How does a nanobody grip a surface that mixes nonpolar side chains, exposed backbone and charges of both signs? Covering the nonpolar parts releases water, but any polar group buried along the way needs a new partner. This is the problem posed by the target, a bacterial YgiT-type zinc finger. All structures and binding effects described here are computed predictions, with no laboratory measurement behind them.

Target sequence: MIRHCNICKTGELKPGLTHVTLNRKSAIIIIKDVPAEICDNCGEFYLDEPRTEAVLAIAENASRSGSEVEIKRFQAA

Starting nanobody: QLQLVESGGGLVQAGGSMRLSCAASRNIDFLYMGWHRQAPGKQRELVAKIRDDETDYADSVKGRFTISRDNTKNTVYLQMNSLKVEDTAVYYCAAGLDDRSIAYWGQGTQVTVSS

Computed backbone of the complex, before any changes:
């Protein structure tokens, strides 16, 4: 099954790892090595719901530390 | 799992105002949130999007619509003023990690503007 990118309408979605950057007023949180489908033309990434939930949980936990920048590595539970 | 539930739609006369709400089932602090709409026979189009304090609007609604969010209530709002008949559509709440990657959609709420 070939899935095409919804943004550029041209690229094919390929499994890969991406860095997800999450911004808030007081914090930048970067989560490395997140499994995603990635467009091979424009680089847009797509996460399924479990990965999205995991990324959000990591970001919420990191934001409690009070740091302005945090870099975390994705670790599936 | 994140669920998005729209409310506030209905029938309104042209020139009137309406406020849509989108309640999320979890924290939305890090999410891009947005409103899209789909009129009969047309493709779904972006209306407004927000992350933190950054907002952006479709040209057709600038100056009339305002998107806002209340992170303590996990809710996003769309205030629609000076409504026109062409604003008639099903309005969908959307959420994602990236302004180009939508992971979650609501079921939609109908807005009908009568002349």
């Amino acid at each position: 099954m070939i899935r095409h990118c919804n943004i550029c309408k041209t690229g094919e979605l390929k499994p890969g790892l991406t860095h997800v950057t999450l911004n808030r007023k007081s914090a930048i949180i970067i989560i490395k090595d997140v499994p995603a489908e990635i467009c091979d033309n424009c680089g847009e990434f797509y996460l399924d719901e479990p990965r999205t939930e995991a990324v959000l949980a990591i970001a919420e936990n990191a934001s409690r530390s009070g740091s302005e920048v945090e870099i975390k590595r994705f670790q599936a539970a | 799992q994140l669920q998005l539930v729209e409310s506030g739609g209905g029938l309104v006369q042209a020139g009137g105002s309406m406020r849509l709400s989108c309640a999320a089932s979890r924290n939305i602090d890090f999410l891009y949130m947005g409103w899209h709409r789909q009129a009969p026979g047309k493709q779904r189009e972006l209306v407004a999007k927000i992350r933190d304090d950054e907002t952006d609007y479709a040209d057709s609604v600038k100056g009339r619509f305002t998107i806002s969010r209340d992170n303590t209530k996990n809710t996003v709002y769309l205030q629609m003023n000076s409504l026109k008949v062409e604003d008639t559509a099903v309005y969908y709440c959307a959420a994602g990690l990236d302004d180009r990657s939508i992971a979650y959609w609501g079921q939609g709420t109908q807005v009908t503007v009568s002349s």

Residues are numbered sequentially along each chain, not by an antibody scheme. Each variant is made from, and compared with, the current lead. At first this is the starting nanobody, which the calculation cannot place reliably on the target.

## Variant 1

What follows from Asp53→Glu in the binder's CDR2 loop and Arg100→Asn in CDR3?

Result: Predicted binding is essentially unchanged. Lengthening one acid and removing a positive charge leaves the placement uncertain, so the starting design stays.

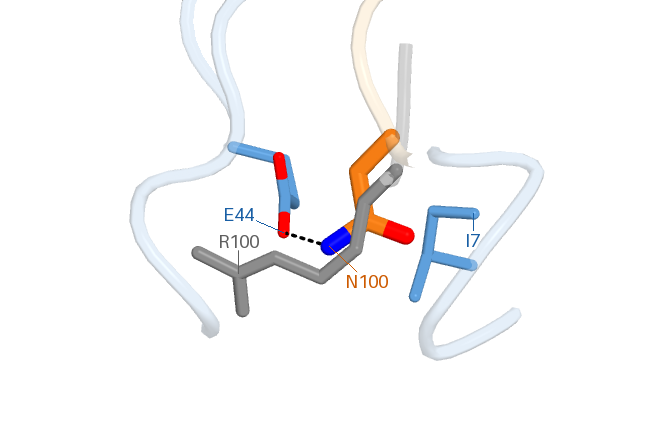
Binder Arg100→Asn, with the old side chain gray, the new one orange, and target Ile7 and Glu44 blue. Throughout, dashed lines are the polar contacts of just the one model drawn; a bond that most other predictions lack is treated as absent in the text.

## Variant 2

What if CDR2 loses two negative charges through Asp52→Asn and Asp53→Gly?

Result: The predicted effect is neutral, and neither mutation is kept. There is still no dependable pose from which to read contacts.

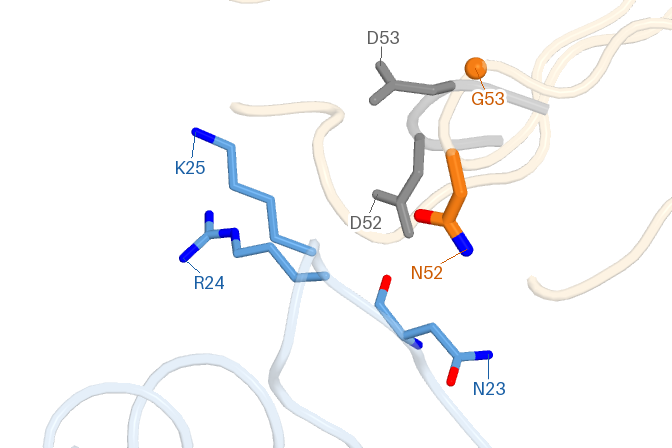
Binder Asp52→Asn and Asp53→Gly with target Asn23, Arg24 and Lys25.

## Variant 3

How does Ser101→Asn in CDR3 fare?

Result: It is predicted to improve binding and gives a new lead. The binder now has a defined pose, with Asn101 hydrogen-bonding to the backbone of target Phe45 and Leu47 and resting against target Tyr46. An amide can both donate and accept hydrogen bonds, and probably spans backbone groups that the shorter serine cannot.

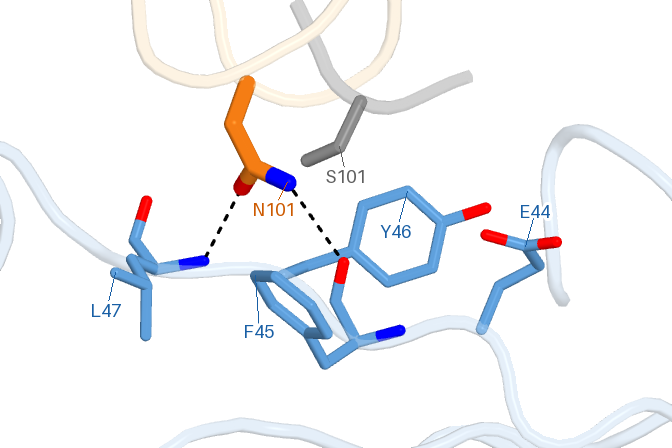
Binder Ser101→Asn with target Glu44, Phe45, Tyr46 and Leu47.

## Variant 4

What comes of pairing Leu31→Ile in CDR1 with Asn101→Arg?

Result: Predicted affinity holds steady, and the current lead stays. Ile31 meets target Leu56 just as leucine does. Arg101 keeps the bond to target Phe45's backbone and loses the one to Leu47, but a new salt bridge with target Glu44 may compensate.

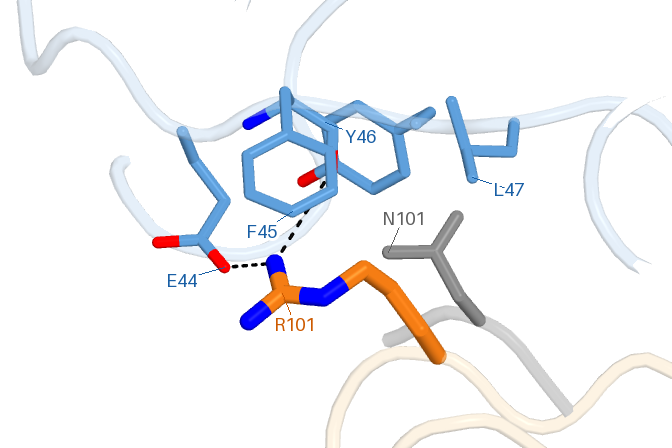
Binder Asn101→Arg with target Glu44, Phe45, Tyr46 and Leu47.

## Variant 5

Does shrinking a CDR1 side chain by Phe30→Val matter?

Result: The calculation shows no clear preference, so Phe30 remains. Its ring touches target Leu22, Asn23, Arg24, Ile29, Ala59 and Ser63, of which valine reaches only Arg24. New packing elsewhere may offset this: binder Leu97 gains target Val20 and Leu22, and binder Asn101 gains target Phe45.

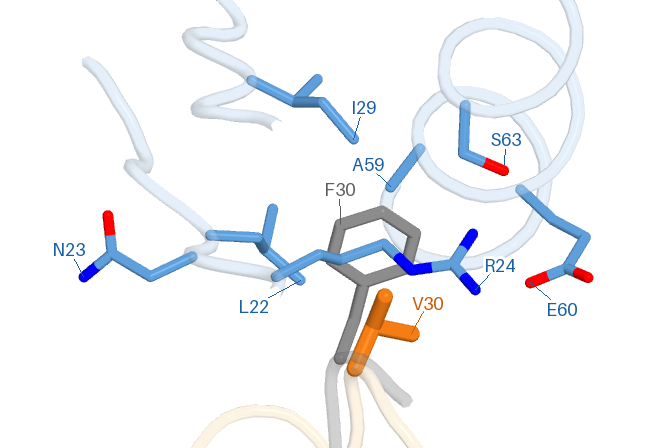
Binder Phe30→Val with target residues including Leu22, Arg24, Ile29 and Ala59.

## Variant 6

How do Leu31→Met in CDR1 and Ala103→Leu in CDR3 perform together?

Result: Predicted binding is about the same, and neither is adopted. Met31 preserves the contact with target Leu56. Leu103 touches target Glu49 as well as Thr52, which alanine already reaches, without evident benefit.

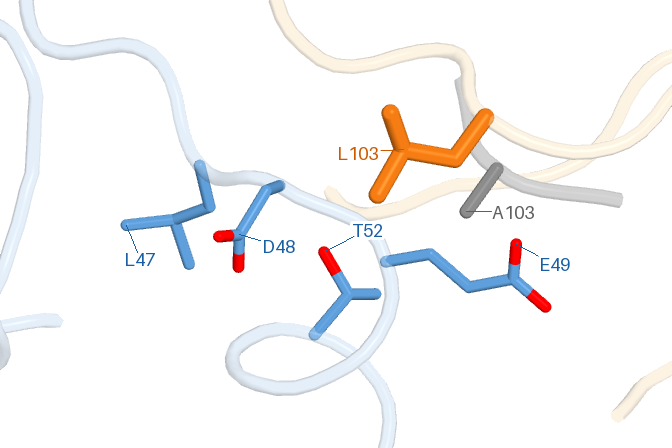
Binder Ala103→Leu with target Leu47, Asp48, Glu49 and Thr52.

## Variant 7

What happens when Asp52→Tyr and Arg100→Met replace two charged binder residues?

Result: The predicted effect is neutral, leaving the current lead in place. Asp52 only grazes the target, whereas Tyr52 lies against target Asn23 and bonds to its backbone. Met100 gives up arginine's salt bridge with target Glu44 but still touches target Ile7 and Tyr46. These gains and losses, with shifts around binder Phe30, may cancel.

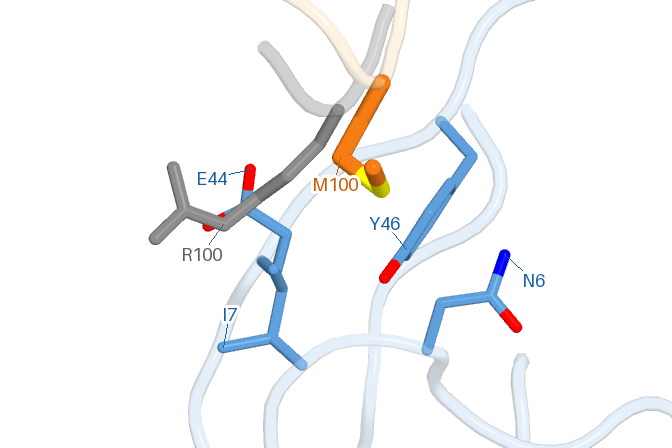
Binder Arg100→Met with target Asn6, Ile7, Glu44 and Tyr46.

## Variant 8

What is the effect of Leu97→Val and Ala103→Val in CDR3?

Result: Predicted affinity increases, and both join the current lead. Val97 keeps target Leu47 but exchanges the target's helical Thr52, Val55 and Leu56 for Leu22 on a strand. Val103 still meets target Thr52. Compact, branched side chains may fit better or stiffen the loop, though neither mutation can be credited alone.

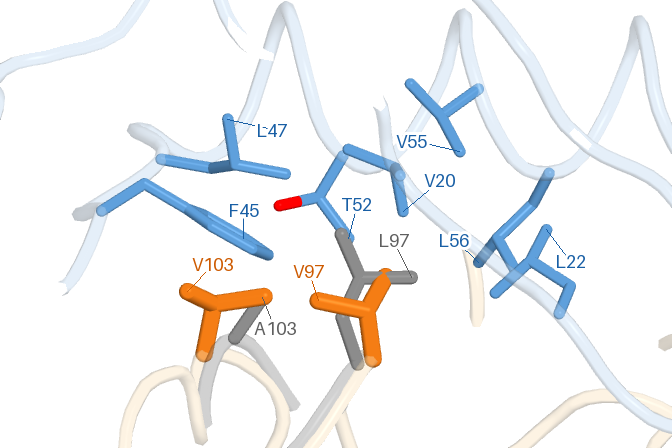
Binder Leu97→Val and Ala103→Val with target residues including Leu22, Leu47, Thr52 and Leu56.

## Variant 9

How does the binder respond to Asp53→Tyr with Val103→His?

Result: Predicted binding is weaker, so the pair is dropped. Tyr53 lies against target Lys25, which aspartate only brushes, while His103 adds target Asp48, Glu49 and a bond to Leu47's backbone. However, binder Gln1 and Tyr104 lose target Glu49, and binder Val97 shifts from target Leu47 to Leu56. The new contacts may displace more useful ones.

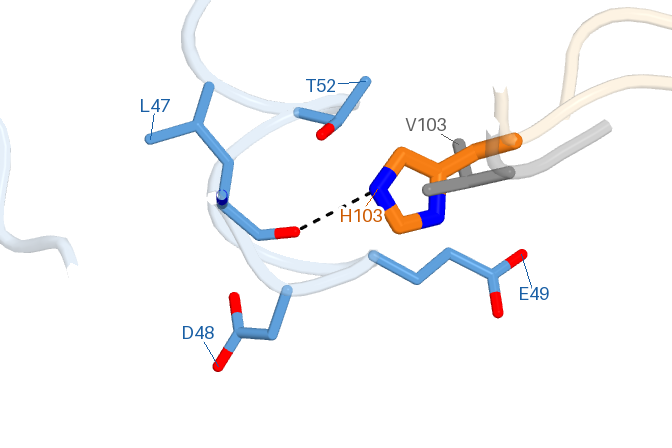
Binder Val103→His with target Leu47, Asp48, Glu49 and Thr52.

## Variant 10

What does a larger CDR1 ring, Phe30→Trp, do?

Result: Predicted affinity barely moves, and Phe30 stays. Tryptophan keeps all of phenylalanine's partners and adds target Ala27, so this patch appears to accept the extra bulk without rewarding it.

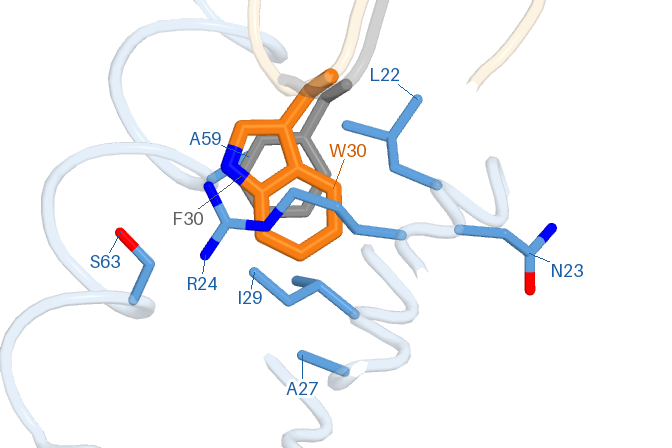
Binder Phe30→Trp with target residues including Leu22, Ala27, Ile29 and Ala59.

## Variant 11

What if Asp53→Tyr is combined with Asn101→Ile?

Result: The pair is disfavored by the calculation and discarded. The binder no longer has a reliable placement. Isoleucine's side chain cannot hydrogen-bond to the backbone of target Phe45 and Leu47, a plausible cause, although Tyr53 may contribute.

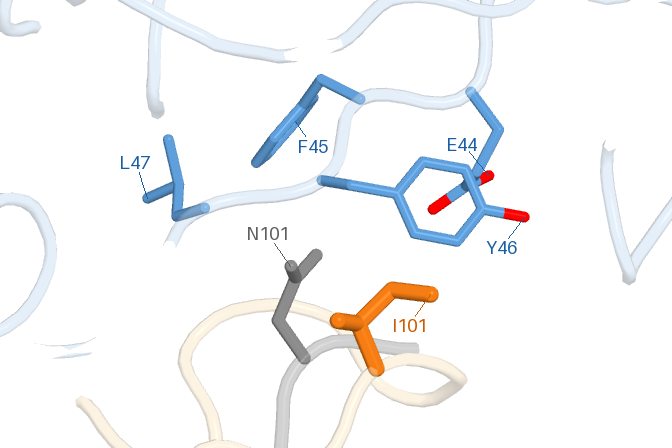
Binder Asn101→Ile with target Glu44, Phe45, Tyr46 and Leu47.

## Variant 12

How does a small amide in CDR1, Phe30→Asn, compare?

Result: It is predicted to impair binding and is not kept. Of the ring's partners, only target Arg24 remains. Valine loses the same contacts without penalty in an earlier lead, so lost packing is an incomplete explanation. Asparagine's polarity, or the lack of compensating contacts elsewhere, may make the difference.

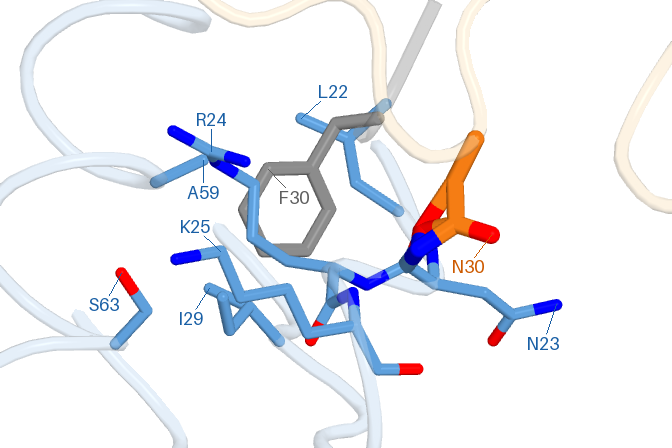
Binder Phe30→Asn with target residues including Leu22, Arg24, Ile29 and Ala59.

## Variant 13

What does Asn101→Phe do on its own in CDR3?

Result: Predicted affinity decreases sharply, and Asn101 stays. The defined pose disappears, along with the bonds to the backbone of target Phe45 and Leu47. Since arginine is tolerated here, while serine, isoleucine and phenylalanine all accompany uncertain poses, the position seems to need a hydrogen-bond donor with enough reach.

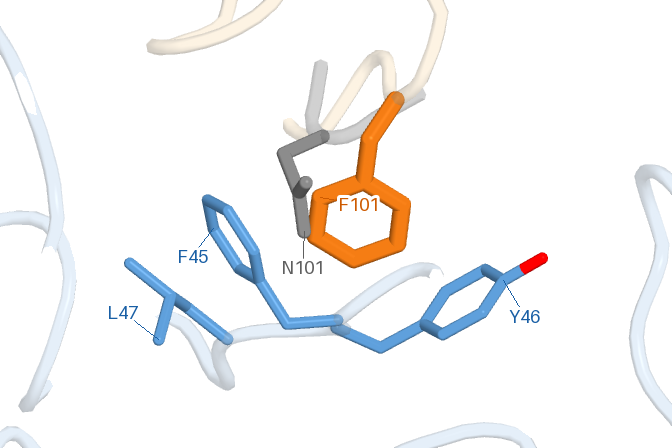
Binder Asn101→Phe with target Phe45, Tyr46 and Leu47.

## Variant 14

Where do Arg100→Leu and Tyr104→Asn in CDR3 leave the design?

Result: The predicted effect is strongly negative, and both are rejected. No reliable pose remains. In the current lead, Arg100 pairs with target Glu44, while Tyr104 lies along target Glu49, Thr52, Glu53 and Leu56, hydrogen-bonding to Glu53. Tolerance of methionine at binder position 100 points toward the lost tyrosine as the larger cost, but no variant isolates it.

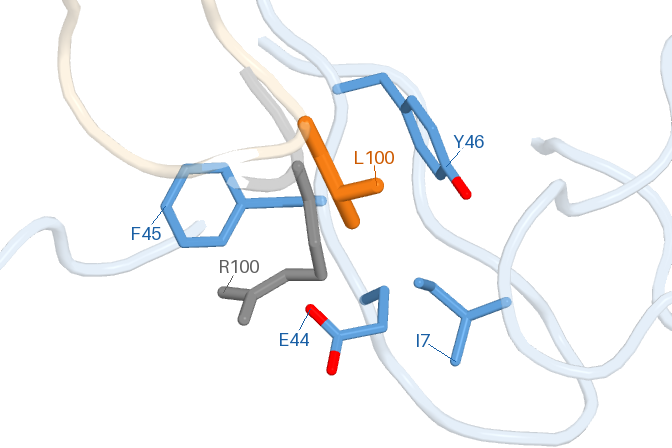
Binder Arg100→Leu with target Ile7, Glu44, Phe45 and Tyr46.

## Variant 15

What about Asp29→Glu in CDR1 together with Arg100→Asn?

Result: Predicted binding is stronger, and both are carried forward. Binder position 29 trades a salt bridge with target Arg24 for a hydrogen bond to target Ser26. Asn100 replaces the salt bridge to target Glu44 with a hydrogen bond, keeping target Ile7 and adding Tyr46. Target Arg24 also gains a backbone hydrogen bond with binder Phe30, though it now sits near the like charge of binder Arg51. The benefit could come from either loop.

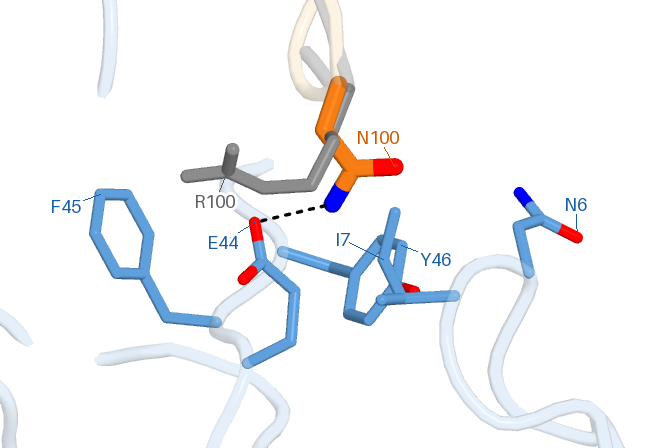
Binder Arg100→Asn with target residues including Ile7, Glu44 and Tyr46.

## Variant 16

What do Phe30→Trp, Arg51→Asp and Asp99→Glu, one in each CDR, do together?

Result: The combination is favored by the calculation and becomes the current lead. Asp51 turns a like-charge encounter with target Arg24 into a salt bridge. Trp30 gains target Ala27 and loses Glu60, while binder Glu29 and Leu31 gain backbone hydrogen bonds with target Arg24. Neither acid at binder position 99 makes a lasting contact. With tryptophan alone neutral earlier, the charge reversal is the likeliest contributor, though it is not tested separately.

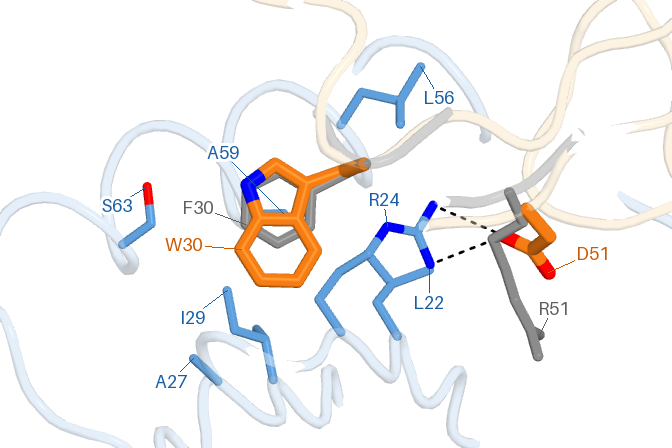
Binder Phe30→Trp and Arg51→Asp with target residues including Leu22, Arg24, Ala27 and Ile29.

## What the target wants

Variant 16 is the best design overall, with far stronger predicted binding than the start and an interface modelled with moderate confidence. It carries Asp29→Glu, Phe30→Trp, Arg51→Asp, Leu97→Val, Asp99→Glu, Arg100→Asn, Ser101→Asn and Ala103→Val.

Final sequence: QLQLVESGGGLVQAGGSMRLSCAASRNIEWLYMGWHRQAPGKQRELVAKIDDDETDYADSVKGRFTISRDNTKNTVYLQMNSLKVEDTAVYYCAAGVDENNIVYWGQGTQVTVSS

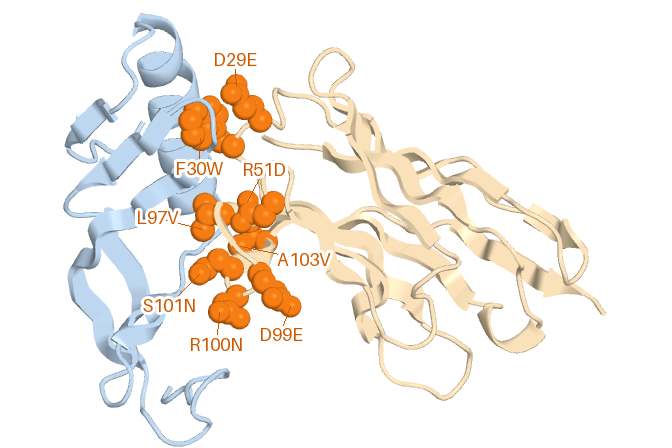
The final complex, with the target pale blue, the binder pale orange and side chains that differ from the start as orange spheres.

In CDR3, the predictions most clearly favor asparagine at position 101, bonding to the backbone of target Phe45 and Leu47. With less certainty, they favor valines at binder positions 97 and 103, a hydrogen-bonding residue at 100 facing target Glu44, and binder Tyr104 against the target helix.

In the other loops, they favor an aromatic residue at binder position 30 over target Leu22, Ile29 and Ala59, although valine is tolerated in an earlier lead. The preferred design surrounds target Arg24 with CDR1 backbone contacts and an acid at binder position 51, and pairs binder Asp53 with target Lys25.

The predictions argue against nonpolar side chains at binder position 101 and a small polar one at 30. Combined mutations also suggest avoiding histidine at 103, tyrosine at 53, a positive charge at 51 and loss of the ring at 104.